The target is a DUF5063 domain-containing protein from Metabacillus.

Target sequence: MKAGYLEKMYVKEAEAFLNKASEYCHLIENFSVFSESDKVINLLKTISSLYAAALTLPESNLAEEEITALDFALPDINLGDMANYWALFDPYTYEEPVACSLNDDLQDIYRDVKEGILLFQNYRKSEATWHWKFTFESHWGQHALQAMRVLHGAVGAER

Starting minibinder sequence: RARKNRSMYLKLKKIGLQYGVDVDEIDRSMPEDPDDDEAFREMRRKVKRLVRPEQILRQLRRAR

Structure prediction before any mutation:
Amino acid sequence: MKAGYLEKMYVKEAEAFLNKASEYCHLIENFSVFSESDKVINLLKTISSLYAAALTLPESNLAEEEITALDFALPDINLGDMANYWALFDPYTYEEPVACSLNDDLQDIYRDVKEGILLFQNYRKSEATWHWKFTFESHWGQHALQAMRVLHGAVGAER
Amino acid sequence: RARKNRSMYLKLKKIGLQYGVDVDEIDRSMPEDPDDDEAFREMRRKVKRLVRPEQILRQLRRAR
Repeated sequence: MKAGYLEKMYVKEAEAFLNKASEYCHLIENFSVFSESDKVINLLKTISSLYAAALTLPESNLAEEEITALDFALPDINLGDMANYWALFDPYTYEEPVACSLNDDLQDIYRDVKEGILLFQNYRKSEATWHWKFTFESHWGQHALQAMRVLHGAVGAER
Repeated sequence: RARKNRSMYLKLKKIGLQYGVDVDEIDRSMPEDPDDDEAFREMRRKVKRLVRPEQILRQLRRAR
């Protein structure tokens, strides 16, 4: 007799994540409006909050249909020279650093996170929650960490 | 780009192993072109489908 209570708990955590996801996607969708100094600090604040919220996402207890490929525009992001950096993808294996793009990180996070928002808006809350958690673990979580590392360095260099 | 897609592929295999999914089926889904981002997104969607039944079974086992 606890299925309804557990579902309500999952909805609460999913709604908390939705709030952070919406803030992130809004920032990305309106990226050109902000000053350069506001972009860096707001990205760092927003991505760190989004990451923390993702860590609290529950496993979905409900099976739902797989999402179909969603069609939406990716916002154009231009961070100039700050966007390009080097990273190691596996911290436990020595490999040559890989050329990375902060612009690509932000778009990768946006695509995965926005897909869940669209599912949530279409009353598919359990599927949105599963989508966010699965893509966090398999893809955008690493990009968020890499982006925050680059943004942290840029904050120290801001005007 | 190819290394980014390879990194995602390795994470997908790790998740599949955690959930008892047939790794050979994930390997058969490997796109030929390592720079084909859309093909890798489709592979991720396929792995997501494969994991859902096993996730449900794990949840049922824990509920006992």

All structures and outcomes described here are computed predictions, with no experimental measurement behind them.

The first round makes R62Y in the binder's third helix. The starting design, which serves as the template until a variant surpasses it, has no reliable pose, so its Arg62 has no assignable partner. The variant scores below the template and is likewise not placed with confidence.

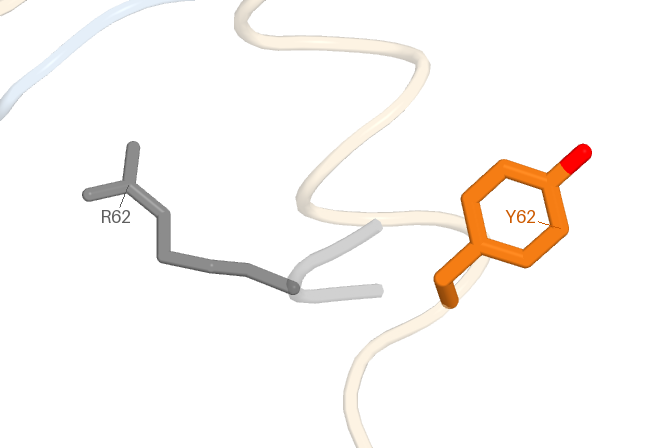
R62Y, with the old binder overlaid on the new pose, the old side chain gray and the new orange; target residues, blue elsewhere, are too distant to draw. The close-ups each come from a single predicted structure, whose polar contacts are dashed; the text goes by what most predictions agree on, which may be fewer bonds.

Round two combines V51R/Q55F/Q59H, at third-helix positions whose partners are equally undefined. The result falls below the template. The pose remains uncertain, leaving no contacts to explain why.

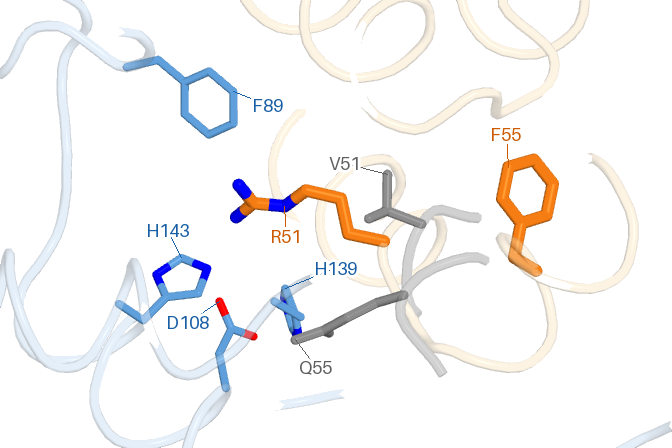
V51R/Q55F, overlaid on the new pose, with target Phe89, Asp108, His139 and His143.

In round three, L12W enlarges a first-helix leucine that has no established contact. It scores below the template, and the added aromatic surface brings no settled docking.

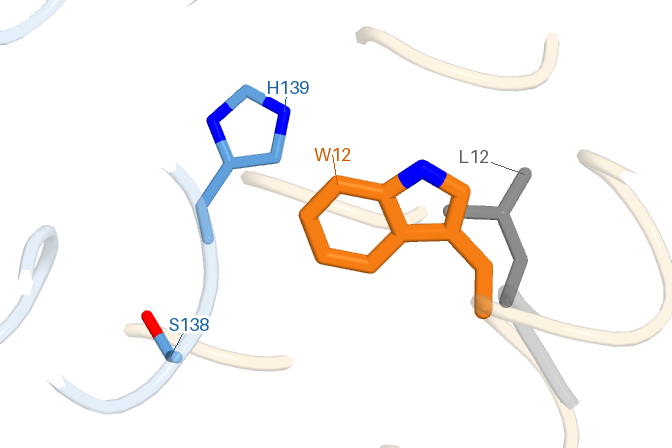
L12W, overlaid on the new pose, with target Ser138 and His139.

Round four, K11Y/Y19F/R44M, removes two positive charges and a hydroxyl from unplaced residues of the first and third helices. It too ranks below the template, with no dependable pose to interpret.

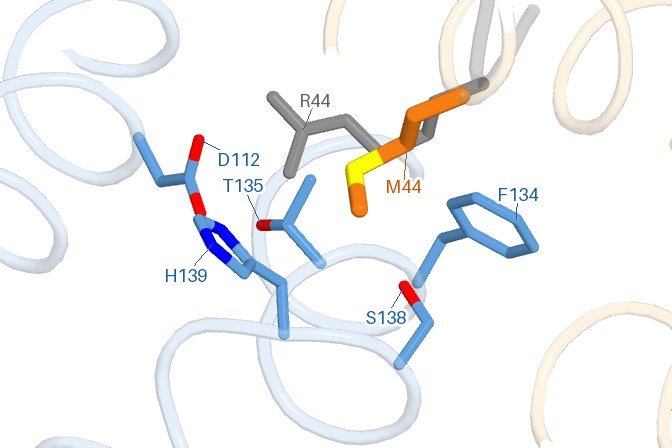
R44M with target Asp112, Phe134, Thr135, Ser138 and His139.

Round five applies K4E/K11L/I15V to the first helix, again at residues without defined partners. The variant scores far above the template and replaces it. A pose now emerges in which binder Leu11 rests on target Ser138, and binder Val15 on target Phe134, Glu137 and Ser138. Binder Glu4 meets target Phe89, although it lies near the like charge of target Asp105. A less cationic helix with compact nonpolar side chains plausibly fits this surface better, but no single substitution can be credited.

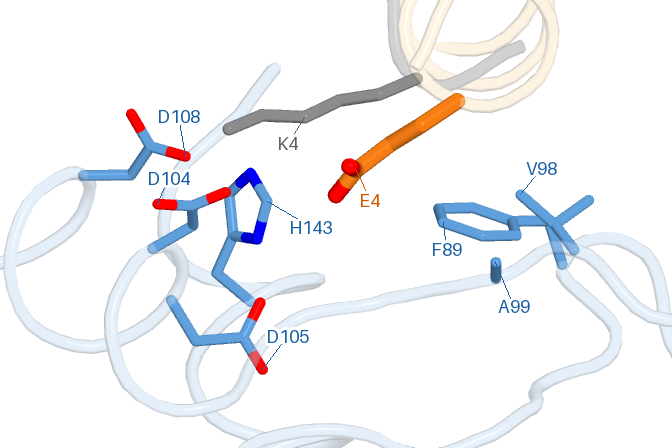
K4E with target Phe89, Asp104, Asp105, Asp108 and His143.

In round six, P53G replaces a third-helix proline that only grazes target Leu62. Scoring above the template, it is carried forward. Gly53 has no stable partner, but the binder shifts: its Leu11 reaches target Gln142, its Val51 meets target Phe134, and its Arg52 hydrogen-bonds to the backbone of target Ala63. In exchange, binder Tyr19 leaves target Glu59 and Trp130, and binder Arg44 loses a hydrogen bond to target His139. Removing the rigid proline may let the helix seat its other residues better.

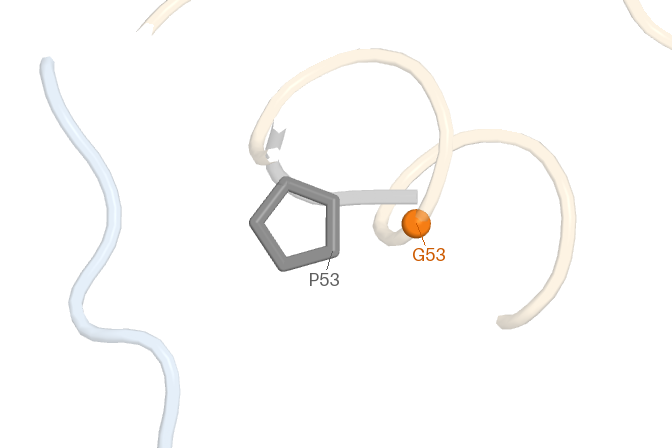
P53G, overlaid on the new pose, with no target residue near enough to draw.

Round seven tests E4W/Q55G/R62E. In the template, binder Glu4 lies near target Asp104 and Asp105, binder Gln55 leans on target Leu62 and Trp130, and binder Arg62 brushes target Glu59. The combination scores below the template. The tryptophan contacts target Phe89, Cys100, His143 and Gln146, but the glycine scarcely reaches Leu62, the new glutamate has no lasting partner, and binder Leu11 loses target Gln142. Lost packing and a more flexible third helix may outweigh the aromatic contacts.

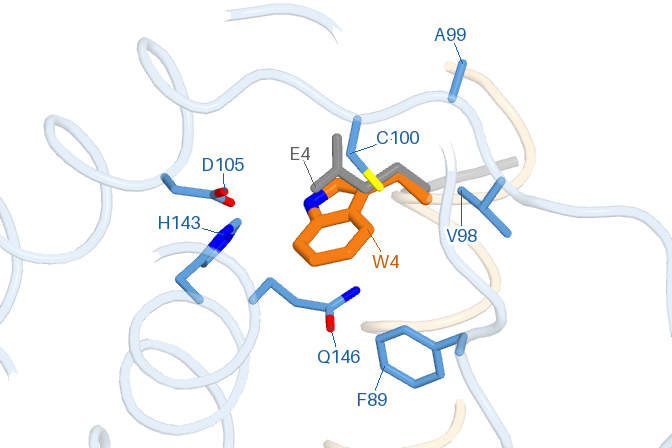
E4W with target Phe89, Cys100, His143 and Gln146.

Round eight makes S7R, at a first-helix serine lying against target Phe89. It scores about level with the template, which is retained. The arginine keeps Phe89, adds target Val98 and forms a salt bridge with target Glu95, while binder Arg49 pairs with target Glu66. Such ion pairs may barely repay the cost of shedding water and ordering long side chains.

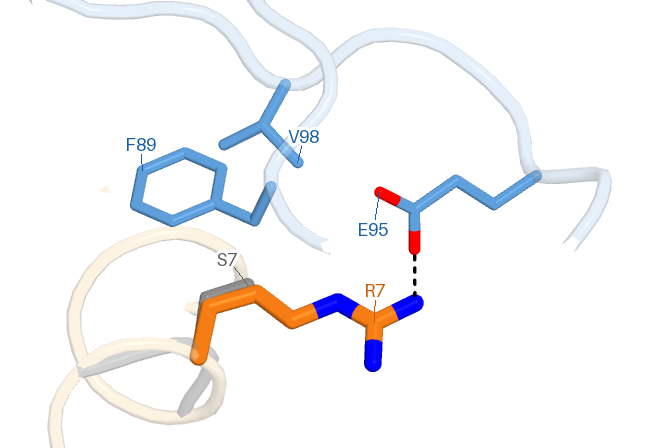
S7R with target Phe89, Glu95 and Val98.

Round nine introduces M8D/V23A/R64Q. Binder Met8, in the first helix, touches target Phe89, His139, Gln142 and His143, whereas binder Val23 in the second helix and the terminal Arg64 have no persistent partners. This design ranks above the template and succeeds it. Its Asp8 hydrogen-bonds to target His143 despite the nearby target Asp108, and its Glu4 gains a hydrogen bond to target Gln146. These polar contacts may more than replace the methionine's packing, though the other substitutions could contribute indirectly.

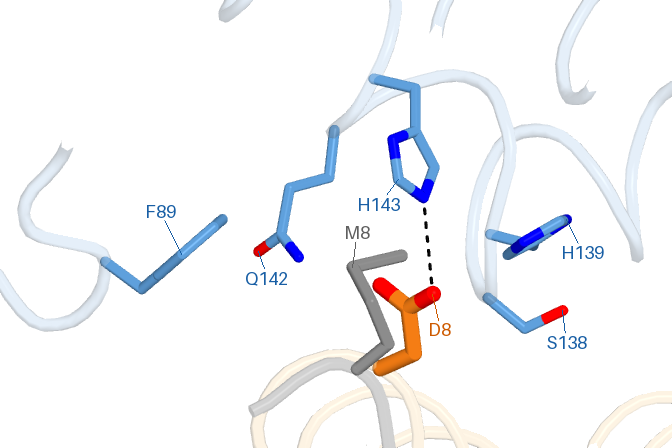
M8D with target Phe89, His139, Gln142 and His143.

Round ten, R1E/L11P/R41A, alters three contacting residues. Binder Arg1 forms salt bridges with target Asp104 and Asp108, binder Leu11 covers target Ser138 and Gln142, and binder Arg41 abuts the like-charged target Arg111. The score drops below the template's. The salt bridges vanish, the proline keeps only Ser138, the alanine makes no steady contact, and binder Tyr19 loses target Phe134 and Glu137. Charge reversal beside an acidic patch and proline within a helix are both plausible causes.

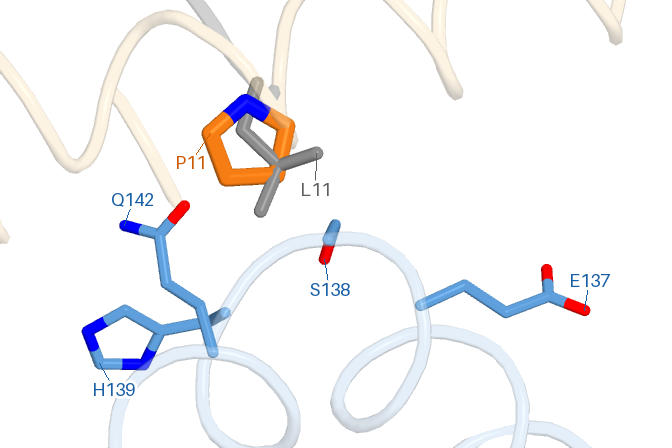
L11P with target Glu137, Ser138, His139 and Gln142.

In round eleven, L60R replaces a third-helix leucine in marginal contact with target Glu64. The two designs score about alike, so the template stays. The arginine forms a salt bridge with Glu64, but pairing with a potentially mobile loop may be worth little.

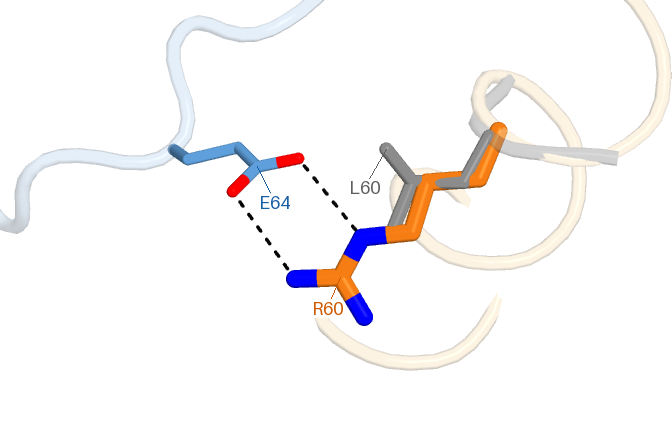
L60R with target Glu64.

Round twelve repeats S7R on the newer template, where the serine still touches target Phe89. The score is again essentially unchanged, and serine is kept. The salt bridge to target Glu95 reappears, supporting the inference that it is accessible but adds little predicted affinity.

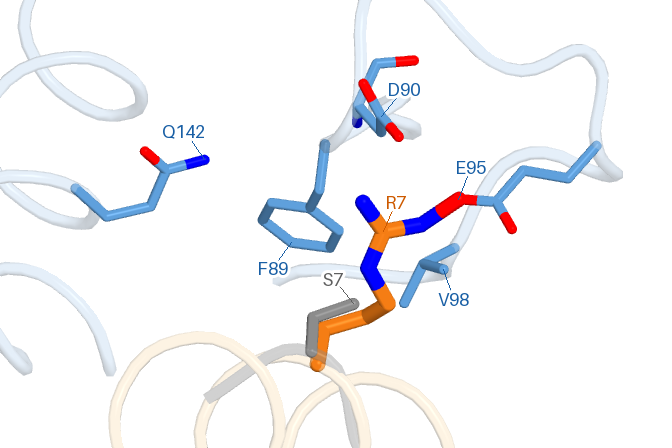
S7R with target Phe89, Asp90, Glu95, Val98 and Gln142.

Round thirteen tests K48T in the third helix. The lysine pairs with target Glu115, hydrogen-bonds to target His131 and lies across target Trp130 and Phe134. The variant scores roughly on a par with the template and is not adopted. Threonine retains only Phe134, while binder Arg52 gains packing against target Ile67 and Trp130. Either this compensates, or the lysine matters less than its contacts suggest.

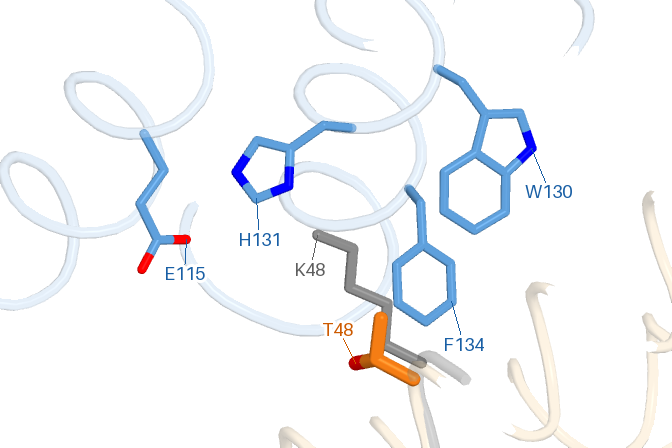
K48T with target Glu115, Trp130, His131 and Phe134.

Round fourteen, M30R/K48R/Q55E, changes the same lysine, a binder loop methionine without stable contacts, and the glutamine resting on target Leu62. It scores about even with the template, which stands. Binder Arg30 remains unengaged, binder Arg48 keeps only the packing against target Trp130 and Phe134, and binder Glu55 touches target Leu62 and Trp130. The salt bridge to target Glu115 again appears dispensable.

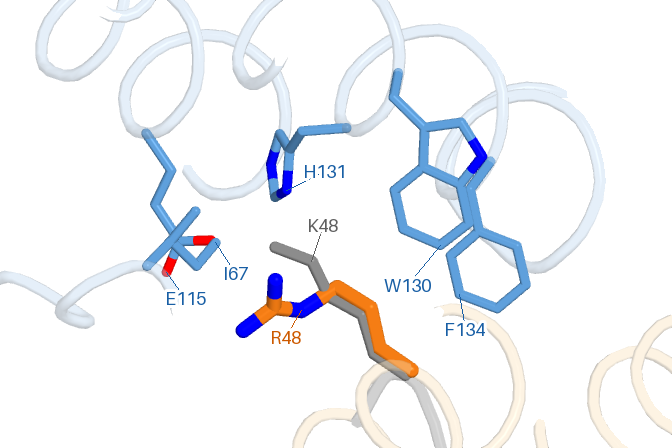
K48R with target Ile67, Glu115, Trp130, His131 and Phe134.

Round fifteen makes S7Y/D8Y/V51W. The serine touches target Phe89, the aspartate bonds to target His143, and the valine sits against target Trp130 and Phe134. The variant lands far below the template and can no longer be placed reliably. Three large aromatics may overcrowd sites occupied by small side chains, although their effects cannot be separated.

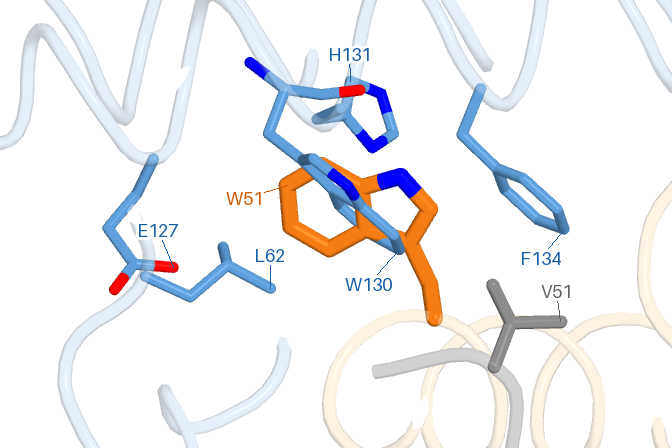
V51W, laid onto the template's pose, with target Leu62, Glu127, Trp130, His131 and Phe134.

Round sixteen applies L11A/K48Q/R52P. Binder Leu11 and Lys48 have the contacts already described, while binder Arg52 engages several target residues, packing against Leu62 and Glu66, bonding to the backbone of Ala63, Glu64 and Glu65, and pairing with Glu127. The outcome is far below the template. In a shifted pose, the proline holds none of these, the alanine only skims target Ser138 and Gln142, and the glutamine retains target His131 and Phe134. Since other substitutions at binder position 48 are tolerated, R52P and L11A are the likelier causes, though neither is isolated.

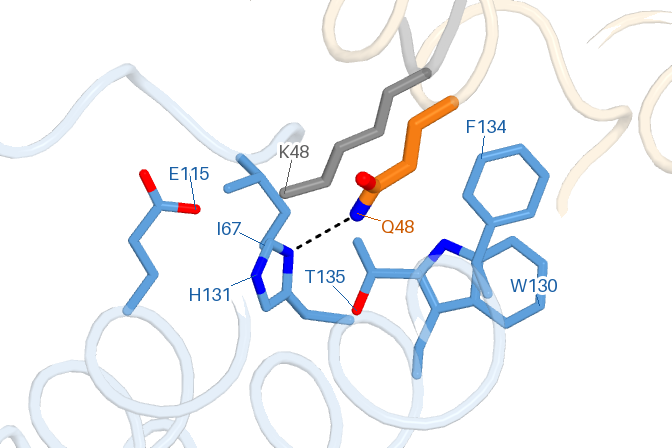
K48Q with target Glu115, Trp130, His131 and Phe134.

The best design is therefore that of round nine, which carries K4E/M8D/K11L/I15V/V23A/P53G/R64Q and scores far above the start, with a confidently predicted interface.

Final sequence: RARENRSDYLLLKKVGLQYGVDADEIDRSMPEDPDDDEAFREMRRKVKRLVRGEQILRQLRRAQ

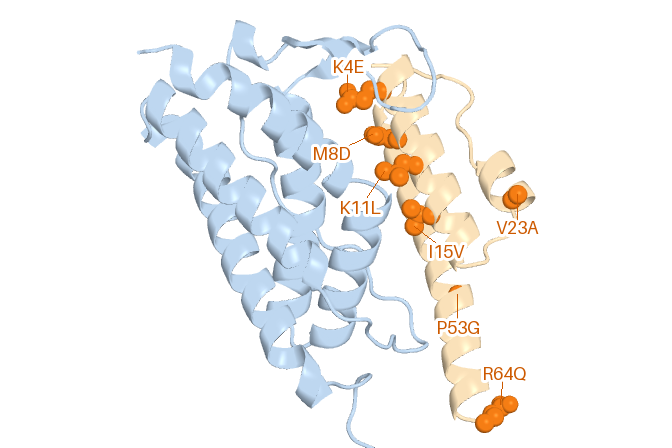
The whole final complex, with the target pale blue, the binder pale orange and side chains that differ from the start as orange spheres.

The predictions favor a binder that engages this target through its first and third helices. At the amino terminus, they favor arginine at binder position 1, facing target Asp104 and Asp108, and hydrogen-bonding side chains at 4 and 8, facing target Gln146 and His143. Aliphatic residues at 11 and 15, together with binder Tyr19, cover the target surface from Phe134 to Gln142. In the third helix, they favor a compact hydrophobe at 51 against target Trp130 and Phe134, arginine at 52 to grip the target's Ala63 to Glu65 backbone and Glu127, and glycine over proline at 53. Binder Gln55, Ile56 and Gln59 supply packing around target Leu62.

Only P53G is an isolated gain, so the other preferences are inferred from grouped substitutions and modelled contacts. On that evidence, the changes to avoid are proline at 11 or 52, charge reversal at 1, glycine at 55, and bulky aromatics at 7, 8 and 51 together. Extra salt bridges from positions 7 and 60 bring no clear gain in predicted binding.